The starting design is a 66-residue minibinder modelled against a plasmid stabilization system protein from Salinisphaera sp.

Target: MQAAKLKPYPWKRLWRTFAAGTVVQIEFLRAARAEAREQAAYYQEIEAGLDECFIDELDRILALLSAYPAIGQRIAEDVRRLDLTGFPHAVVYRLEQGRLLILAISHHRRRPGYWRGRLSN

Starting binder: MKKLTYEEAKKEIVKRAKELAKKYNERVVVIFTEPDPDDDLLVVYISGVPYKVTYKKNGEIIEEEL

Here is the predicted structure of the unmutated complex.
């Protein structure tokens, strides 16, 4: 490996360039919002406070995606997924110019790719 | 009294979010979903900006300083 004359590029600098004075748009398809609401309601019935944990984890994922839009595993052209920690769900999203489009809050038991019909705007 | 369509409201909210991001030197995250009969569009500012912006089903945009 060639010894670089460059010092390591600090990821925090990329963060600041991307973050300061920037608006990040996240849009939920109606079906994805419905999934999130249904899943939160389910957790609320099982145990008080579990719905809040689910929502907190979703918020963490959304914040992460706003900072690192390409962090999710690519599962189709322009479509990525990122698993929730501690819950059997993933955020399935499309990386578009100017926004992140949330296609699904997908439970692991759903048929892979069931959200594909949502891509036709 | 002015009532905005969903698309018009999105443009206004993004415009306002850009102003807030610059004013506070912060990243502002705007979250949209299409309105449904029982809900308002919820706009969430995640980066610590002390504002909440809501698009209501009656077409109004409401800003609240937190």
């Amino acid at each position: 490996m060639q010894a670089a004359k460059l010092k390591p590029y600090p990821w925090k600098r990329l963060w600041r360039t991307f973050a300061a004075g920037t608006v990040v748009q996240i849009e939920f398809l109606r079906a994805a919002r419905a999934e999130a609401r249904e899943q939160a309601a389910y957790y609320q019935e099982i145990e008080a406070g579990l719905d809040e944990c689910f929502i907190d984890e979703l918020d963490r994922i959304l914040a992460l995606l706003s900072a690192y839009p390409a962090i999710g595993q690519r599962i189709a052209e322009d479509v990525r997924r990122l698993d929730l920690t501690g819950f059997p769900h993933a955020v399935v999203y499309r990386l578009e110019q100017g926004r992140l489009l949330i296609l699904a809050i997908s439970h692991h038991r759903r048929r892979p790719g069931y959200w594909r019909g949502r891509l036709s705007n | 009294m002015k009532k905005l369509t969903y698309e018009e409201a999105k443009k206004e909210i993004v415009k306002r979010a850009k102003e807030l991001a610059k004013k506070y030197n912060e990243r502002v995250v705007v979250i949209f979903t299409e309105p449904d009969p029982d809900d308002d569009l919820l706009v969430v500012y995640i980066s610590g900006v002390p504002y909440k912006v809501t698009y209501k089903k009656n077409g109004e945009i409401i800003e609240e300083e937190l």

The binder's first strand, residues 26 to 33, pairs backbone to backbone with an exposed target strand, from about Gly21 to Phe28. Its first helix lies over target Val23, Gln25 and Glu27. Beyond the strand, an acidic binder loop carrying Glu34, Asp36 and Asp39 meets target Arg30, Arg33 and Arg37. All structures and binding effects here are calculated and await testing in the laboratory.

## Mutant 1: position 39

The swap is aspartate 39 to proline, removing the binder's salt bridges to target Arg33 and Arg37. Predicted binding is weaker, and no reliable pose emerges. Proline lacks the charge and restricts the loop's backbone, either of which could be responsible.

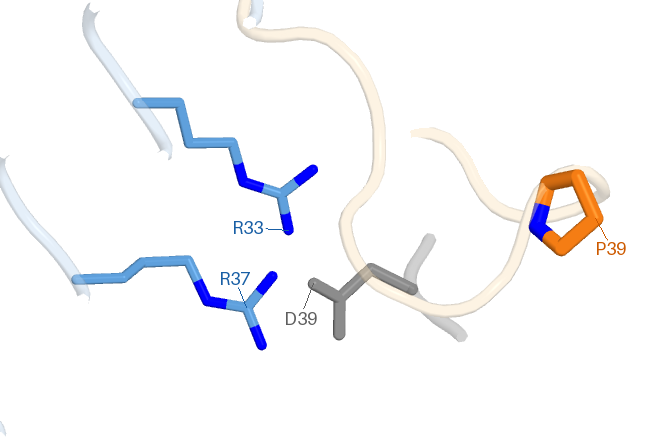
Aspartate 39 to proline, laid onto the earlier pose near target Arg33 and Arg37, with the old side chain gray, the new one orange and target residues blue. Only one of the repeated predictions is pictured each time, with dashes for its possible hydrogen bonds; the text counts only contacts that most of the models share.

## Mutant 2: positions 6, 34 and 35

This mutant changes tyrosine 6 to phenylalanine, glutamate 34 to lysine and proline 35 to isoleucine. The tyrosine hydrogen-bonds to target Glu27, the glutamate pairs with target Arg30, and the proline grazes that arginine. Together the swaps are expected to reduce affinity greatly. The binder's placement becomes uncertain. A lost hydroxyl, charge repulsion and a looser loop are all plausible causes.

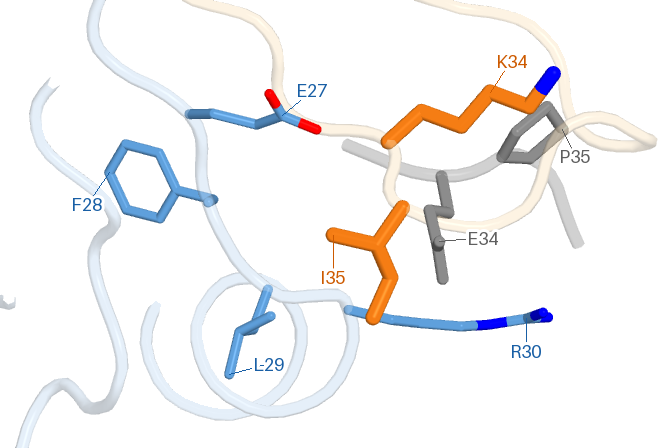
Glutamate 34 to lysine and proline 35 to isoleucine, near target Glu27 to Arg30.

## Mutant 3: positions 28 and 42

Valine 28 to leucine comes with leucine 42 to phenylalanine. The valine's backbone bonds to target Thr22 and Val24, while the leucine, in the second strand, has no lasting target contact. Predicted binding weakens. Without a dependable pose, contacts cannot explain why.

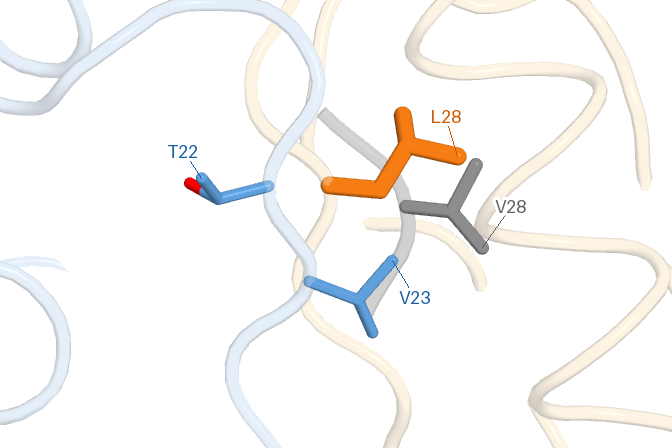
Valine 28 to leucine, beside target Thr22 and Val23.

## Mutant 4: positions 10 and 34

The swaps are lysine 10 to proline and glutamate 34 to arginine. The old residues form salt bridges with target Glu27 and Arg30, respectively, and the lysine also lies near target Arg99. Predicted binding is much weaker, with no settled arrangement. Proline may disrupt the helix, and arginine may repel target Arg30.

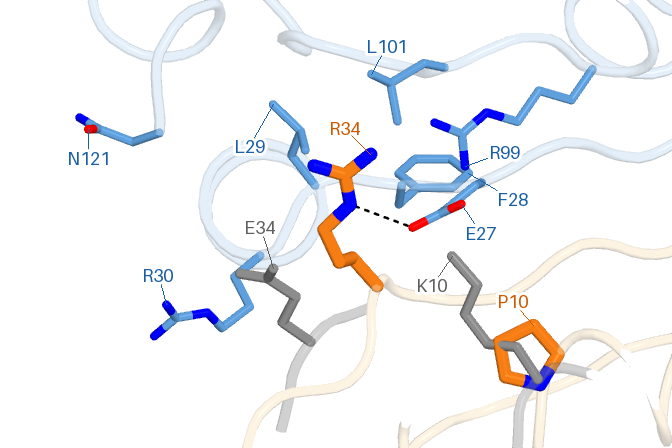
Lysine 10 to proline and glutamate 34 to arginine, with target Glu27, Arg30 and Arg99.

## Mutant 5: position 30

Valine 30 to asparagine alters the middle of the binder's pairing strand, which bonds to the backbone of target Val24 and Ile26. Predicted affinity falls sharply, and the complex cannot be modelled reliably. Asparagine is polar and less suited to strands than valine, so it may undermine the pairing.

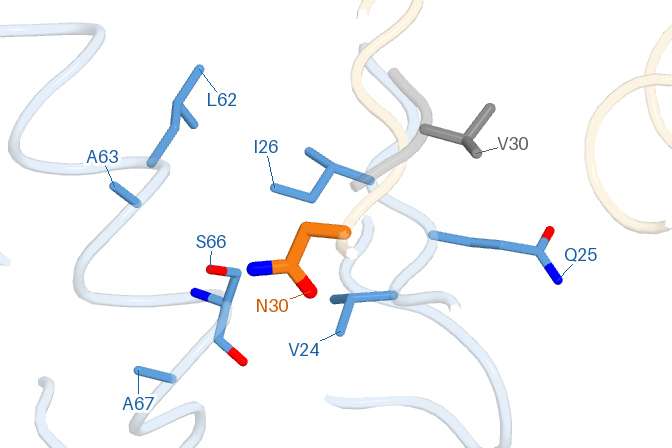
Valine 30 to asparagine, laid onto the earlier pose beside target Val24, Gln25 and Ile26.

## Mutant 6: positions 26 and 33

Glutamate 26 to lysine accompanies threonine 33 to methionine. The glutamate pairs through its backbone with target Gly21, while the threonine hydrogen-bonds to the backbone of target Phe28 and touches target Arg33. Predicted binding is stronger, and both swaps carry forward.

Binder Lys26 keeps the backbone bond, Met33 rests against target Phe28 and Arg33, and binder Asp36 gains a salt bridge to target Arg30. Methionine's flexible, nonpolar chain plausibly suits the aromatic neighbor, though neither swap is tested alone.

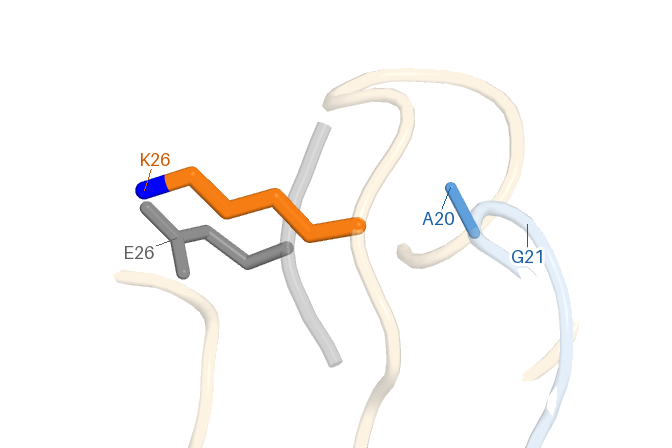
Glutamate 26 to lysine, near target Ala20 and Gly21.

## Mutant 7: position 28

The swap is valine 28 to proline, where the binder's backbone bonds to target Thr22 and Val24. Against the best design so far, predicted binding is far weaker. No trustworthy pose remains, probably because proline lacks the amide hydrogen that strand pairing needs.

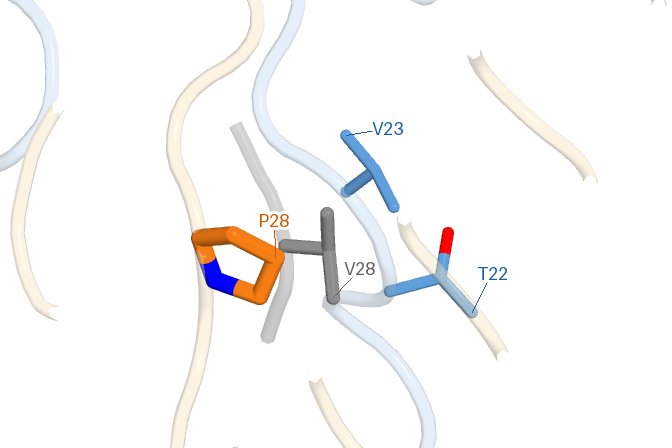
Valine 28 to proline, beside target Thr22 and Val23.

## Mutant 8: position 34

Glutamate 34 to asparagine removes a charge that lies against target Arg30 in a salt bridge. Predicted binding is essentially unchanged, and the glutamate stays. The asparagine still touches that arginine and hydrogen-bonds to the backbone of target Phe28, perhaps making up for the lost ion pair.

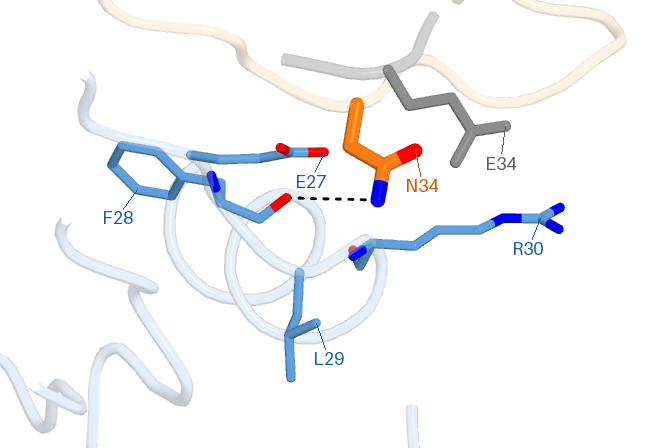
Glutamate 34 to asparagine, beside target Phe28 and Arg30.

## Mutant 9: position 41

Leucine 41 to tyrosine changes a second-strand residue with no persistent target contact. The swap is expected to enhance affinity, giving a new best design so far.

The tyrosine makes no steady contact either. However, binder Glu34 now bonds to the backbone of target Phe28 and Arg30 and touches target Leu29. Binder Phe32 leaves target Gln25, and the salt bridges from binder Asp36 to target Arg37 and binder Asp39 to target Arg33 disappear. The benefit seems indirect, perhaps a reseating of the loop that extends the strand pairing.

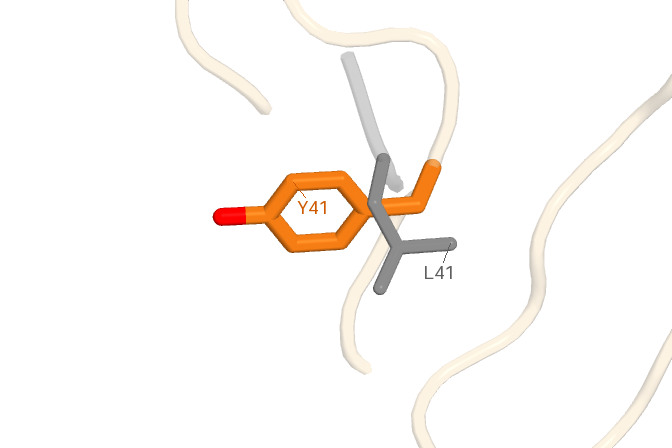
Leucine 41 to tyrosine, with the old binder laid onto the new pose and no target residue close enough to draw.

## Mutant 10: positions 14 and 29

Valine 14 to histidine joins valine 29 to phenylalanine. The first valine touches target Gln25, and the second sits against target Leu14 and Ser66. Predicted binding drops steeply, leaving the pose unresolved. The phenyl ring may crowd its site, although the histidine could contribute too.

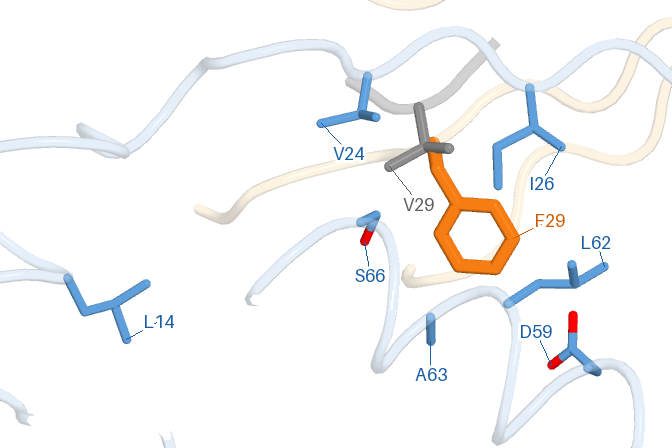
Valine 29 to phenylalanine, among target Leu14, Val24, Ile26 and Ser66.

## Mutant 11: positions 6, 27 and 33

The swaps are tyrosine 6 to threonine, arginine 27 to lysine and methionine 33 to glutamate. On the target, the tyrosine contacts Glu27, the arginine Thr17, Val24 and Ala67, and the methionine Phe28 and Arg33. The combination is expected to reduce affinity.

Binder Thr6 loses touch with the target. Binder Lys27 stays well engaged, bonding to target Ala19 and Ser66, and binder Glu33 trades target Phe28 for a salt bridge to Arg37. Binder Tyr41 also reaches target Lys5 and Leu6. The lost packing may outweigh these gains.

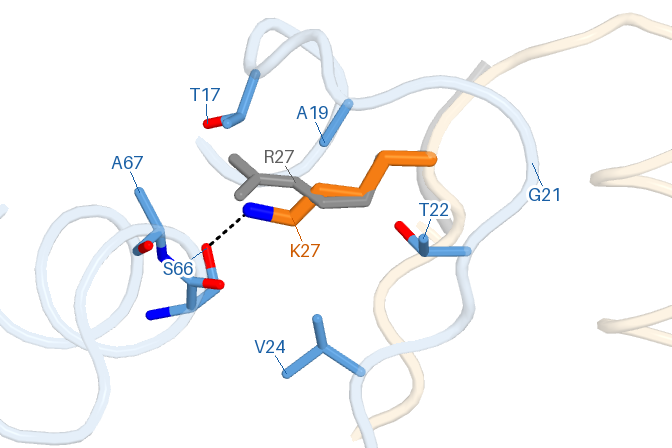
Arginine 27 to lysine, among target Thr17, Ala19, Val24 and Ser66.

## Mutant 12: positions 30 and 34

Valine 30 to tyrosine is paired with glutamate 34 to aspartate. The valine bonds to the target strand, and the glutamate engages target Phe28, Leu29 and Arg30. Predicted binding is much weaker, and no clear docking emerges. Since the similarly short asparagine is tolerated at 34 in an earlier background, the bulky tyrosine is the likelier cause.

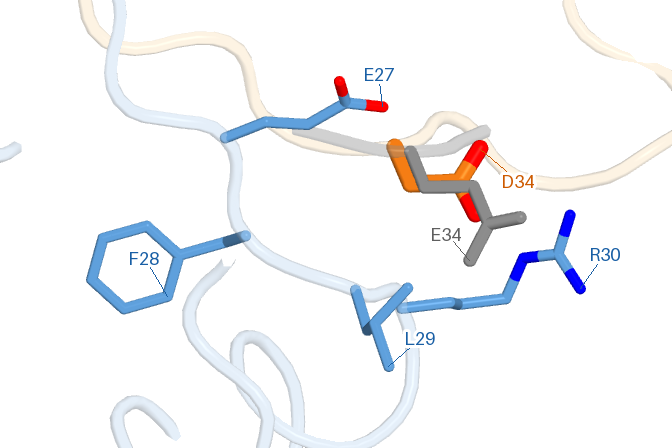
Glutamate 34 to aspartate, near target Phe28, Leu29 and Arg30.

## Mutant 13: positions 29 and 50

This mutant combines valine 29 to isoleucine with proline 50 to phenylalanine. The valine touches target Leu14 and Ser66, and the proline touches target Pro8. A large loss of affinity is predicted, with no credible pose. Even one extra carbon might crowd position 29, but replacing the proline could equally disturb the binder's third strand.

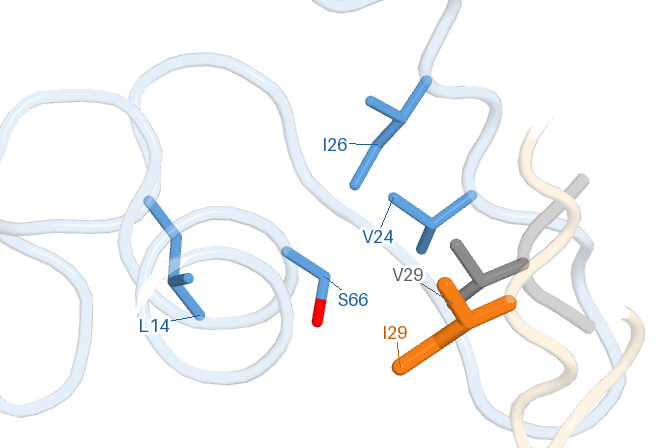
Valine 29 to isoleucine, among target Leu14, Val24, Ile26 and Ser66.

## Mutant 14: position 14

Valine 14 to histidine now appears alone, at the helix position touching target Gln25. Predicted binding is weaker.

The histidine hydrogen-bonds to that glutamine and meets target Val23, and binder Phe32 regains target Gln25. But binder Tyr6 stops packing against target Glu27, and binder Glu34 loses target Phe28 and Leu29. The larger ring may nudge the interface out of place. The milder loss suggests that phenylalanine 29 adds to the damage in mutant 10.

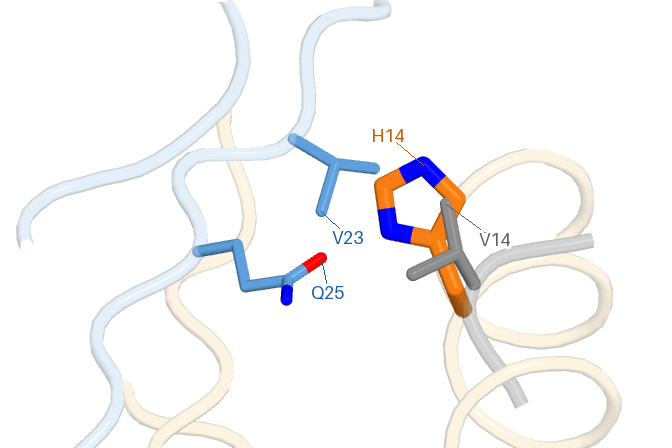
Valine 14 to histidine, beside target Val23 and Gln25.

## Mutant 15: positions 28, 33 and 66

The swaps are valine 28 to leucine, methionine 33 to glutamine and leucine 66 to glutamate. The old residues respectively pair with the target strand, touch target Phe28 and Arg33, and touch target Pro8. Predicted affinity declines.

Binder Leu28 and Gln33 keep their partners, but Glu66 lets go. Binder Asp39 regains target Arg33, while binder Ile31, Glu34 and Pro37 lose packing against the target. Replacing nonpolar side chains with polar ones may loosen the fit.

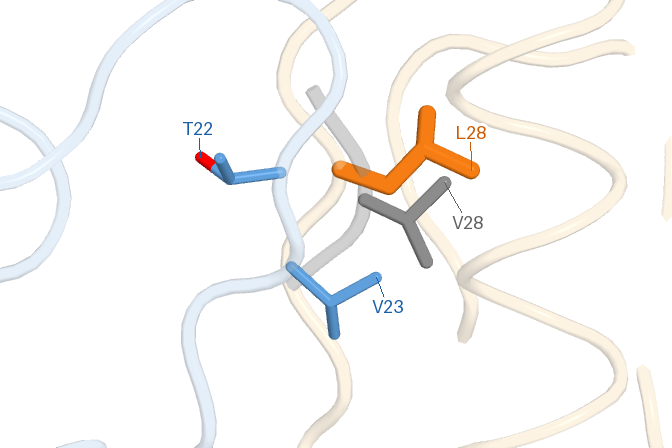
Valine 28 to leucine, next to target Thr22 and Val23.

## Mutant 16: positions 28, 42 and 43

Valine 28 to leucine and leucine 42 to phenylalanine return, with valine 43 to glutamate. Of the old residues, only Val28 steadily contacts the target, through its backbone. Predicted binding strengthens, and this becomes the best design so far.

Binder Leu28 preserves the pairing, Phe42 stays clear of the target, and Glu43 forms a salt bridge with target Arg37. Binder Asp36 loses target Arg30, and binder Glu34 approaches the like-charged target Glu27. The new salt bridge is an attractive explanation, since the other swaps weaken predicted binding in mutant 3, but that comparison involves a different background.

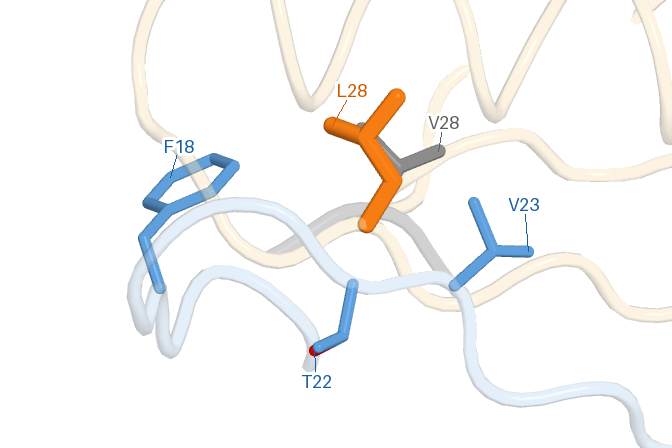
Valine 28 to leucine, near target Phe18, Thr22 and Val23.

## Mutant 17: position 35

Proline 35 to tyrosine replaces a loop residue that only brushes target Arg30 and Arg33. The swap is expected to reduce affinity severely, and the binding arrangement becomes uncertain. Proline may hold the acidic loop in shape, which would also fit the result with isoleucine in mutant 2.

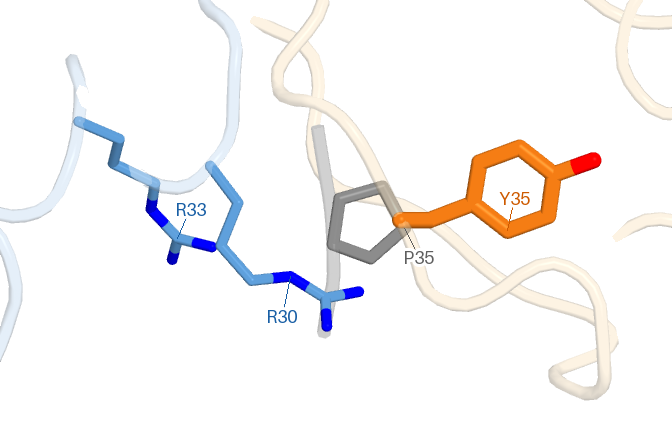
Proline 35 to tyrosine, near target Arg30 and Arg33.

## Mutant 18: position 47

Serine 47 to leucine enlarges a loop residue in faint contact with target Trp15. Predicted binding is weaker. The pose shifts, with the leucine against target Asp59 and Ala63, binder Arg27 against target Trp15, and binder Val29 against target Val24 and Ile26. Accommodating the leucine may cost more than these contacts repay.

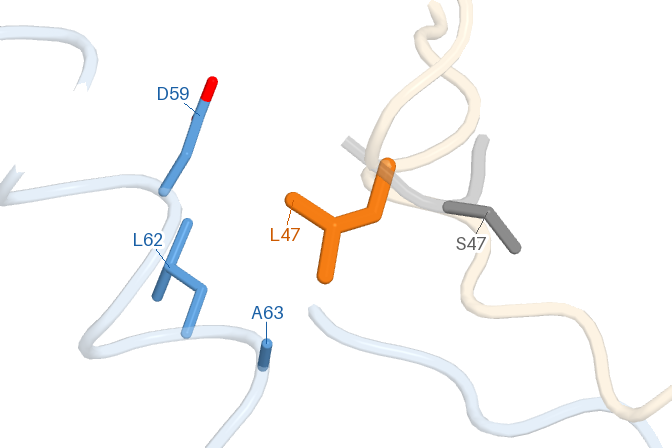
Serine 47 to leucine, with the old binder laid onto the new pose near target Asp59, Leu62 and Ala63.

## What the target favors

The overall best is mutant 16, which carries Lys26, Leu28, Met33, Tyr41, Phe42 and Glu43. Its modelled interface is well defined, and its predicted binding is far stronger than that of the starting design.

Final binder: MKKLTYEEAKKEIVKRAKELAKKYNKRLVVIFMEPDPDDDYFEVYISGVPYKVTYKKNGEIIEEEL

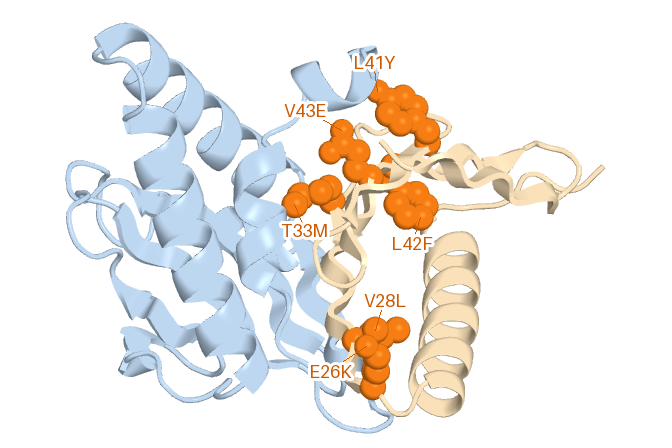
The final complex, with the target pale blue, the binder pale orange and side chains that differ from the start as orange spheres.

The predictions favor, above all, an intact binder strand from 26 to 34 paired with the target's exposed strand. Leucine fits at 28, while compact valines suit 29 and 30. Arg27 lies against target Phe18, Ala19 and Val24, and nonpolar Ile31 and Met33 cover target Trp15, Ile26, Phe28 and Trp11. On the binder's helix, the favored design keeps Tyr6 and Lys10 facing target Glu27, and a small valine at 14.

The target's arginines are best met by acids at binder 34, 36 and 43, although neutral asparagine is tolerated at 34. Away from direct contact, tyrosine is favored at 41 and proline at the lightly touching position 35. The predictions argue against proline at 28 or 39, polar or bulky replacements at 30, and leucine at 47. Less certainly, because the swaps come in combinations, they also disfavor proline at 10, larger residues at 29, polar ones at 33 and positive charge at 34.